# Substitutions in an antibody Fv against the Doc2-gamma C2 domain

The target is a C2 domain of mouse double C2-like domain-containing protein gamma.

Target sequence: ERGRILLSLCYSSERGGLLVGVLRCVHLAPMDANGYSDPFVRLFLHPSSGKKSKYKTSVRRKTLNPEFNEEFFYAGHREELAQKALLVSVWDYDLGTADDFIGGVQLSGRASGERLRHWRECLGHCDHRLELWH

Starting Fv: VH: EVQLVQSGAEVKKPGSSVKVSCKASGGLPRNFQNSWVRQAPGQGLEWMGGIILVLIDINYAQKFQGRVTITADESTSTAYMELSSLRSEDTAVYYCARFPLSKLNEPFTSWGQGTLVTVSS VL: NFMLTQPHSVSESPGKTVTISCTRSSGSIGSDYVYWYQQRPGSAPTTVIYRNDKRPSGVPDRFSGSIDSSSNSASLTISGLKTEDEADYYCQSYDSDDFIIVFGGGTKLTVL

Predicted structure:
Amino acid sequence: ERGRILLSLCYSSERGGLLVGVLRCVHLAPMDANGYSDPFVRLFLHPSSGKKSKYKTSVRRKTLNPEFNEEFFYAGHREELAQKALLVSVWDYDLGTADDFIGGVQLSGRASGERLRHWRECLGHCDHRLELWH
Amino acid sequence: EVQLVQSGAEVKKPGSSVKVSCKASGGLPRNFQNSWVRQAPGQGLEWMGGIILVLIDINYAQKFQGRVTITADESTSTAYMELSSLRSEDTAVYYCARFPLSKLNEPFTSWGQGTLVTVSS
Amino acid sequence: NFMLTQPHSVSESPGKTVTISCTRSSGSIGSDYVYWYQQRPGSAPTTVIYRNDKRPSGVPDRFSGSIDSSSNSASLTISGLKTEDEADYYCQSYDSDDFIIVFGGGTKLTVL
């Protein structure tokens, strides 16, 4: 079965921006010889407009089913954020060497299926938190 | 083994456009940077841009932003690069290449055979 | 974004050892894998080193790759130099933050 990631999206009217929760992944591909990975997640909201556009989670060691439960914030007006794309990529951390790409998704108005639905539902309403697997 | 087969050489006039195709024998992999790289005579390799299908992410080198369009047709396993407003300095060999993003993929970059585009008046 | 800088040319005699450097301008050389390509005139590039220091099958073991964090660079070393090694060599890395490919300027190796 394919690796999946559980994401939470919510536009916070109080904070004036998009809250992105990276909750957990399941069934990630093993990257180490012993059958494990040391996953972390990178977020990139593009295009950048001089605001903080990139985040990354902590690394979870020796797991194919990491639990992060970390939340990140992108300031901006809802309609402007809706025109952007959120790239979510999962990487394998390797001490002292390059990180290795495991997989990823894009949430945006250009996506389809659940990726489009998640993006549109959460940026179409204020304070409407939605958690979906991708 | 994946083979990348590109369309044939083209001769173009300044101001026109060229569209080069690249057909992959094993399909367009979703976890690769499916890219276009050019090389002007006597010059080095120059990345023009690429598409990562799993992320629906198209990136262009700043030098080519606004003139290059990269697309892919998964049903025919074919990637395309179109370069508009051609000038004589766009004369080059254009390569499609797919760069692995992880150990999960083939470890080596695959290169097409190259397509010579000559821009002359 | 970063740049990769290579010497324009290097030369050495048959049987000797040559090292081609590839220096990264910002961020750590170890953050993203380095690949090395050999290109002979009229041909597409071919991989001689992948993921910093690994050789594809068919590439002679006299080709080796390494990275060095103190100089923030990668190196391609060719020992037992042969006339057939005369070619252009490019390093390449992947800017994983922006999903772009970065090439070095290339090094012309002459075997005298």

The site spans strands bearing hydrophobic F44, L87, W91 and F101 and basic R42 and K54. Around them lie R2, M31, a loop running from G96 toward acidic D100, and R115 on a helix.

Binder residues are marked VH or VL, and residues without a chain label belong to the target. Numbering is sequential along each chain and follows no antibody scheme. All structures and outcomes are computed predictions, so real binding may differ.

## VH K103H/VL G30I

Q: Does VH K103H/VL G30I improve recognition of the target?

A: No, predicted recognition is essentially unaffected. In CDR-H3, VH H103 rests against M31 and D100 as the lysine does, with a side-chain hydrogen bond to D100 replacing a backbone one. In CDR-L1, VL I30 keeps the backbone bond to A98 and adds contact with G96. The starting design remains the parent, the best design so far.

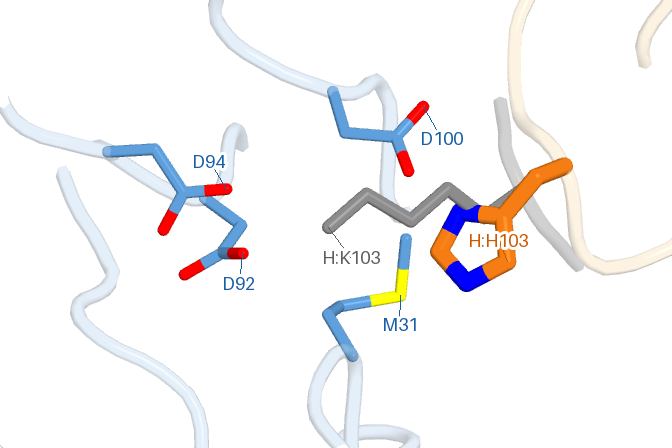
VH K103H is shown with the old side chain gray, the new one orange, and target M31, D92, D94 and D100 blue. Each close-up shows one of several predicted models, with close polar atoms joined by dashes; some don't hold up in repeat predictions, and the text doesn't count them.

## VL G30R/S96T

Q: Does VL G30R/S96T retain, exceed or fall short of the parent's binding?

A: It is predicted to exceed it. VL R30 keeps the bond to A98, lies against G96 and hydrogen-bonds to its backbone. In CDR-L3, VL T96 preserves serine's contacts with R42 and W91 and adds a backbone hydrogen bond to R42. Either new bond could help, and both substitutions are carried forward.

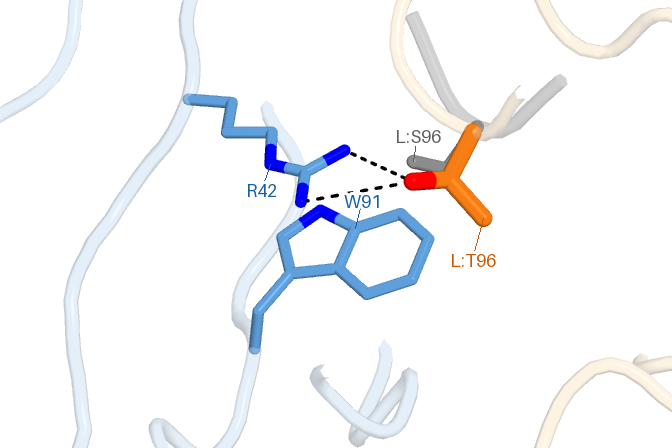
VL S96T is shown beside target R42 and W91.

## VL R30G/T96S/I101V

Q: If the binder carried VL R30G/T96S/I101V, would binding get stronger?

A: No, it is expected to weaken. Two of these substitutions undo the previous step, removing the bond to G96 and the extra bond to R42, and VL G30 only grazes T97 and A98. VL 101 has no lasting target contact as either residue, so the reversions are the likelier cause. The parent stays.

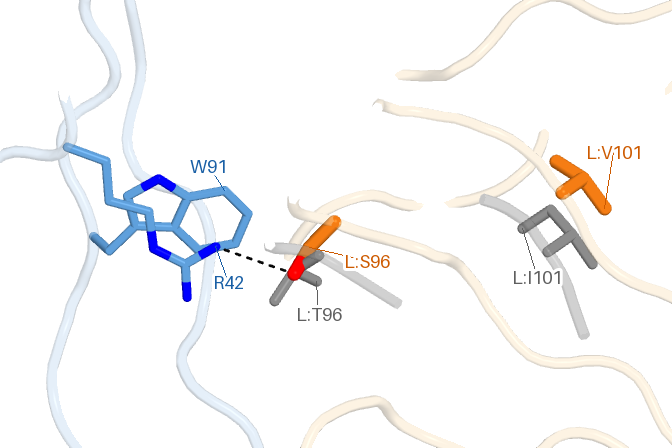
VL T96S/I101V appears with target R42 and W91.

## VH N31Y

Q: How would VH N31Y change the interaction?

A: It strengthens the modelled interaction. The asparagine in CDR-H1 touches only F101, whereas tyrosine also reaches R2 and G103. VH L104 gains contact with R2, although VH L101 loses a backbone bond to F101. The broad aromatic ring probably covers this patch more fully, and it joins the parent.

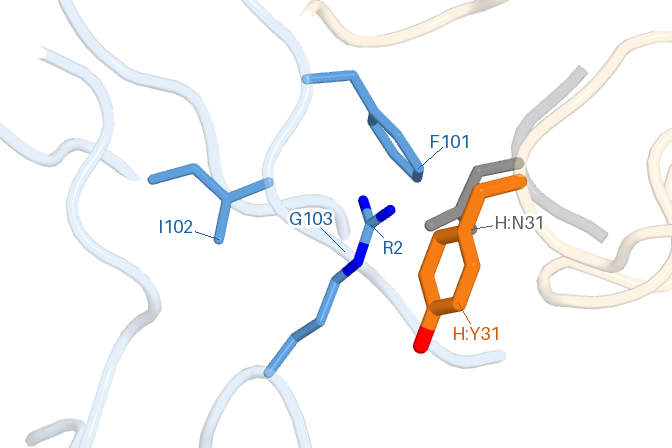
VH N31Y is shown with target R2, F101, I102 and G103.

## VH L104N

Q: Does VH L104N sacrifice binding strength?

A: Yes, predicted strength drops. The leucine in CDR-H3 lies against R2 and M31, but asparagine keeps only M31. VH Y31 also loses R2 and G103, despite some gains elsewhere. A nonpolar side chain seems better suited to methionine and the hydrocarbon stem of arginine, so leucine stays.

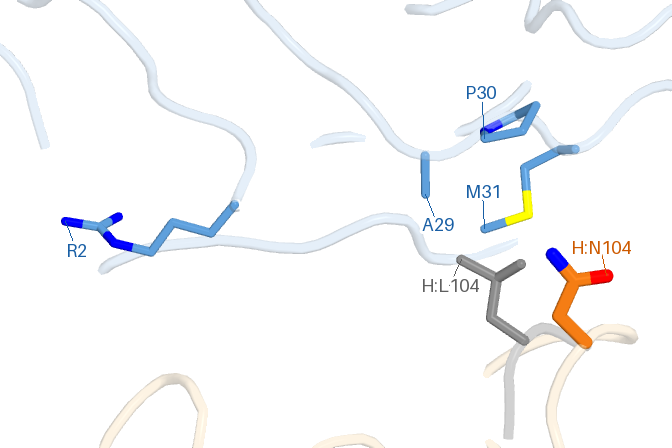
VH L104N appears near target R2, A29, P30 and M31.

## VH I56E/S102D/VL D98I

Q: Suppose VH I56E/S102D/VL D98I is introduced. What happens to binding?

A: Predicted binding increases. In CDR-H2, VH E56 keeps its backbone bond to Q106 and adds a hydrogen bond to S112 and a salt bridge with R115. VH D102 exchanges a hydrogen bond to the F101 backbone for a salt bridge with R2. VL I98 gives up a salt bridge with K54 to sit against F44.

Each new side chain suits its surroundings, with acids facing arginines and a hydrocarbon facing an aromatic ring, but their contributions cannot be separated. All three enter the parent.

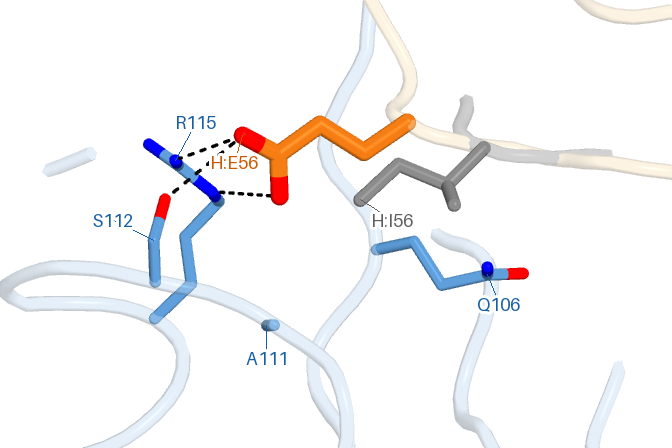
VH I56E is shown with target Q106, A111, S112 and R115.

## VH K103H

Q: Does VH K103H on its own improve recognition?

A: No, computed recognition is about the same. Histidine stays against M31 and replaces lysine's salt bridge to D100 with a hydrogen bond. VL R51 picks up a salt bridge with D100, which may compensate. The parent keeps lysine.

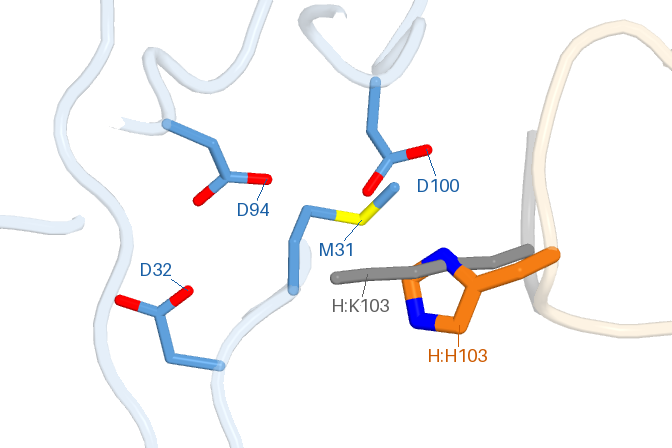
VH K103H appears among target M31, D32, D94 and D100.

## VL T96Q

Q: Does VL T96Q match, surpass or fall short of the parent's binding?

A: It is predicted to match it. Glutamine preserves the contacts with R42 and W91, adds a backbone bond to R42 and reaches the backbone of D99. These bonds bring no evident gain, perhaps because fixing a longer, flexible side chain in place has a cost. Threonine stays.

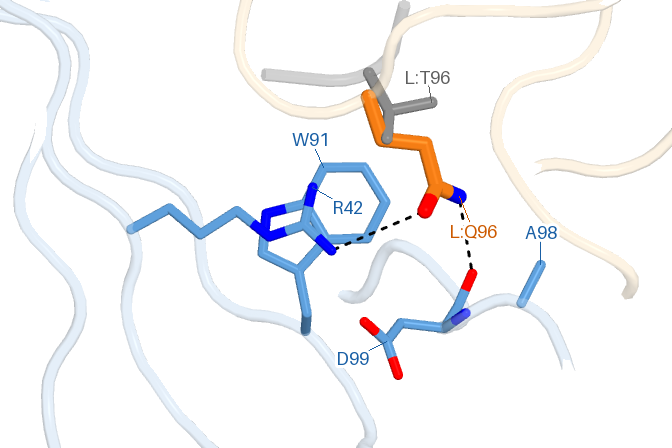
VL T96Q is shown with target R42, W91, A98 and D99.

## VH L101W/VL T96L

Q: If the binder carried VH L101W/VL T96L, would it bind more strongly?

A: No, predicted binding becomes far weaker. VH W101 touches F101 just as leucine does, while VL L96 keeps W91 but loses the hydrogen bond to R42. In CDR-H2, VH L55 loses V105 and VH E56 loses its bond to S112. The bulky tryptophan may displace its neighbours, but neither substitution is tested alone. Neither is kept.

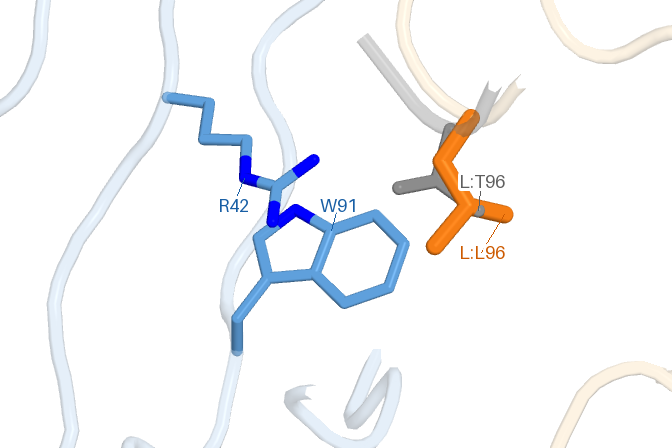
VL T96L appears beside target R42 and W91.

## VL Y33H/D97S

Q: How would VL Y33H/D97S change the interaction?

A: The prediction suggests little change. VL H33 stays against A98 but loses tyrosine's hydrogen bond to D100. VL S97 trades salt bridges with R42 and K54 for a hydrogen bond to K54. A new salt bridge from VL R51 to D100 may offset these losses, or the lost bonds may contribute little. The parent is unchanged.

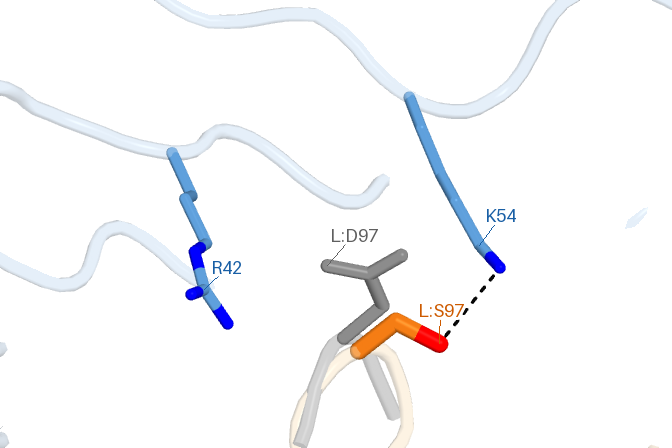
VL D97S is shown with target R42 and K54.

## VH Y31D

Q: Does VH Y31D cost binding strength?

A: Yes, the predicted loss is large. Tyrosine covers R2 and F101, whereas aspartate makes no stable target contact, even with positively charged R2 nearby. VH V54 and VH L55 also lose F101. Tyrosine thus outperforms both asparagine and aspartate, suggesting that this position needs broad packing more than an opposing charge. Tyrosine stays.

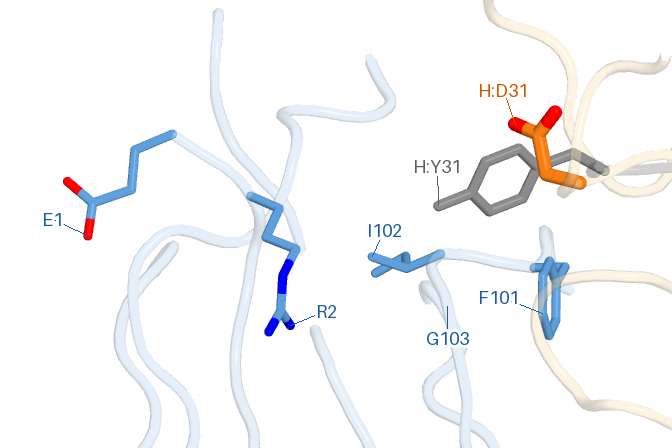
VH Y31D appears with target E1, R2, F101, I102 and G103.

## VL I98V

Q: What happens to binding when VL I98V is introduced?

A: Predicted binding stays put. Valine is one carbon smaller but still meets F44, so either branched nonpolar side chain appears sufficient. The parent keeps isoleucine.

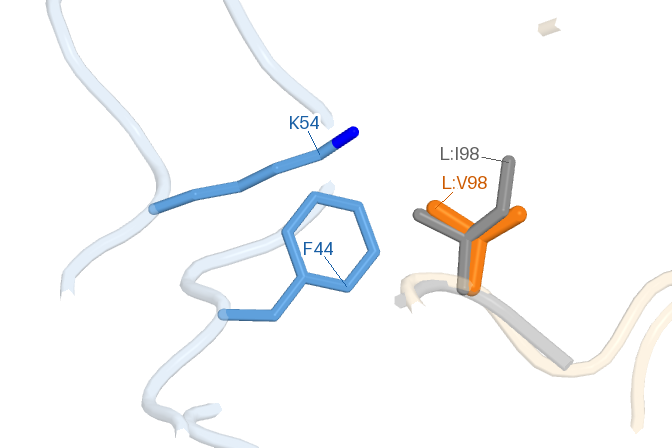
VL I98V is shown near target F44 and K54.

## VL Y33W

Q: Does VL Y33W confer better recognition?

A: No, modelled recognition holds level. Tryptophan keeps the contact with A98 and the hydrogen bond to D100, and extends to T97. VL R51 gains a salt bridge with D100, while VH V54 loses F101. The larger ring seems to do much the same job as tyrosine, which stays.

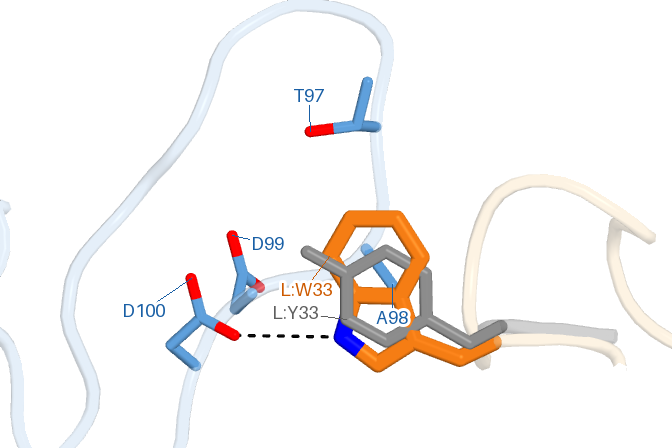
VL Y33W appears alongside target T97, A98, D99 and D100.

## VH L55I

Q: Does VH L55I retain, exceed or fall short of the parent's binding?

A: It is predicted to fall short. The leucine in CDR-H2 touches L87, F101, G104 and V105. Isoleucine keeps the last two and gains a backbone bond to R115, but misses L87 and F101. VH D102 also loses F101. Branching closer to the backbone probably fits this surface less well, even at equal size. Leucine stays.

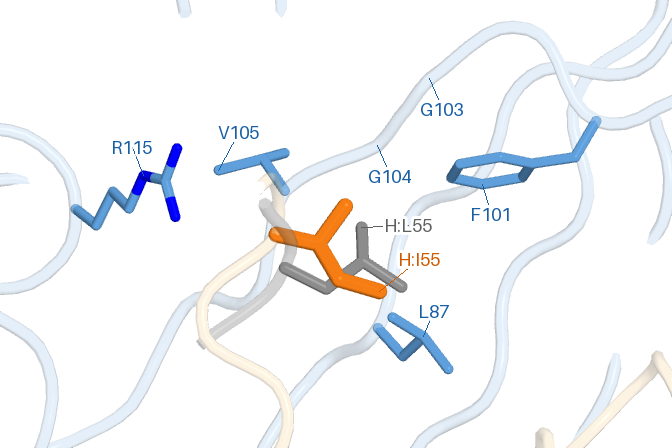
VH L55I is shown with target L87, F101, G104, V105 and R115.

## VH L55Y

Q: If the binder carried VH L55Y, would binding get stronger?

A: No, it is expected to weaken greatly. Tyrosine keeps L87, F101 and G104 but loses V105, and VH D57 loses its hydrogen bond to Q106. These modest changes do not explain so large a drop. Taken with isoleucine, the result suggests a space that suits leucine's particular shape. The parent stays.

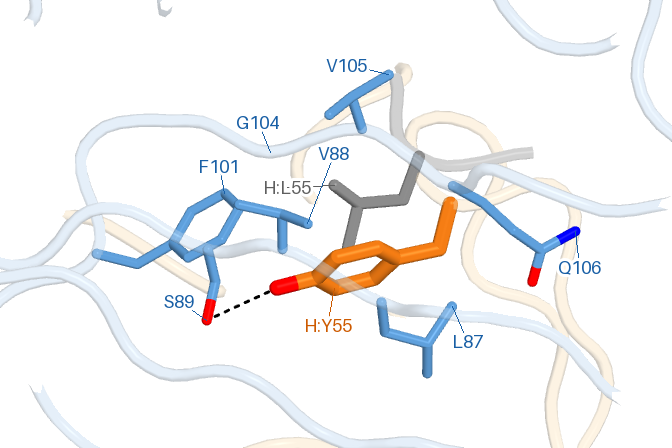
VH L55Y appears with target L87, F101, G104, V105 and Q106.

## VH D57F/VL F99Y

Q: How would VH D57F/VL F99Y change the interaction?

A: It strengthens the predicted interaction. VH F57 gives up aspartate's hydrogen bond to Q106 and lies against H46 and L87. VL Y99 keeps L87 and shifts from W91 and F101 to F44. Their neighbours adjust: VH L55 loses L87 and F101 but regains a backbone bond to Q106, and VL T96 exchanges its R42 bond for contact with F44.

Aromatic coverage around F44, H46 and L87 plausibly outweighs the losses, though neither substitution can be credited alone. Both are carried forward.

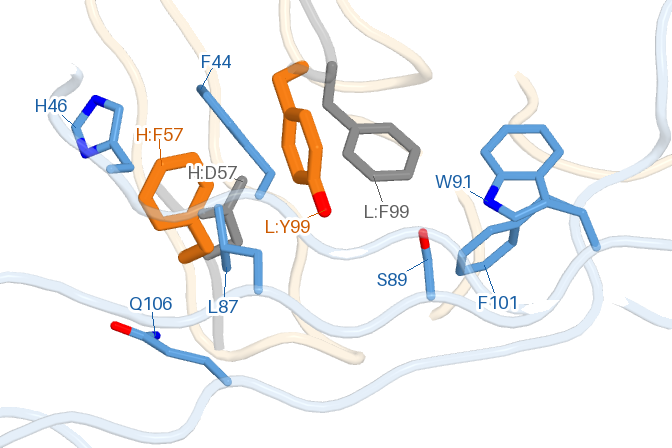
VH D57F/VL F99Y is shown with target F44, H46, L87, W91, F101 and Q106.

## VH N34I/VL Y33H/D97E

Q: Does VH N34I/VL Y33H/D97E sacrifice binding strength?

A: No, computed strength is preserved. VH 34 has no consistent target contact before or after. VL H33 maintains tyrosine's contacts with A98 and D100, while VL E97 leaves R42 and W91 for a salt bridge with K54. Elsewhere, VH L55 regains F101 and VL R51 pairs with D100, but VL I98 loses W91 and F101. The changes appear to balance, and the parent stays.

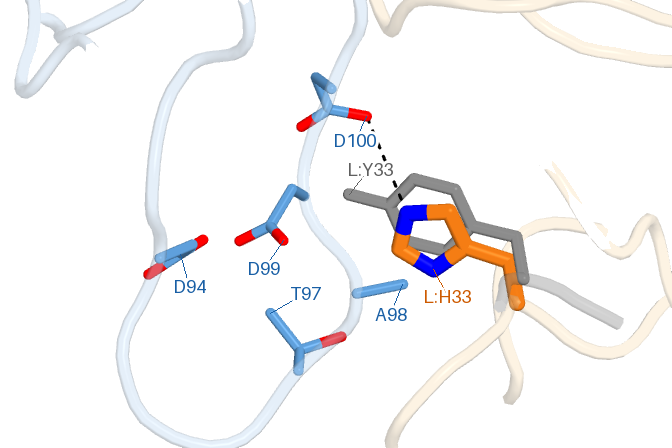
VL Y33H appears with target D94, T97, A98, D99 and D100.

## The final design

The best design carries VH N31Y/I56E/D57F/S102D and VL G30R/S96T/D98I/F99Y. Its predicted binding is far better than that of the starting Fv, and its interface is modelled with confidence.

Final Fv: VH: EVQLVQSGAEVKKPGSSVKVSCKASGGLPRYFQNSWVRQAPGQGLEWMGGIILVLEFINYAQKFQGRVTITADESTSTAYMELSSLRSEDTAVYYCARFPLDKLNEPFTSWGQGTLVTVSS VL: NFMLTQPHSVSESPGKTVTISCTRSSGSIRSDYVYWYQQRPGSAPTTVIYRNDKRPSGVPDRFSGSIDSSSNSASLTISGLKTEDEADYYCQSYDTDIYIIVFGGGTKLTVL

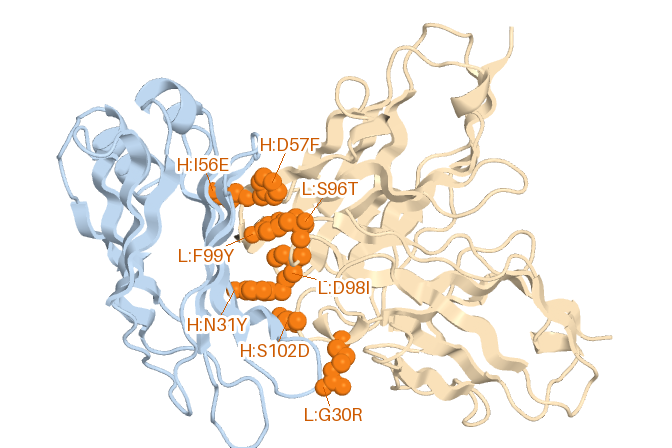
The whole final complex shows the target in pale blue and the binder in pale orange, with side chains that differ from the start as orange spheres.

## What this target wants from a binder

The predictions favor a well-fitted nonpolar centre around F101, which VH Y31, VH V54, VH L101 and VL I98 all touch. The clearest evidence, from single substitutions, supports tyrosine at VH 31 over R2 and F101, leucine at VH 55 against G104 and V105, and leucine at VH 104 beside M31.

Substitutions made in groups support aromatic rings at VH 57 and VL 99 near L87, and acids at VH 56 and VH 102 facing R115 and R2. They also support arginine at VL 30 reaching the G96 backbone, together with threonine at VL 96.

Other positions appear more tolerant. Predicted binding holds with histidine at VH 103, histidine or tryptophan at VL 33, glutamine at VL 96, serine or glutamate at VL 97, and valine at VL 98. Extra contacts at these positions do not necessarily help.

The predictions argue against small polar residues at VH 31 or VH 104, isoleucine or tyrosine at VH 55, and the combination VH L101W/VL T96L.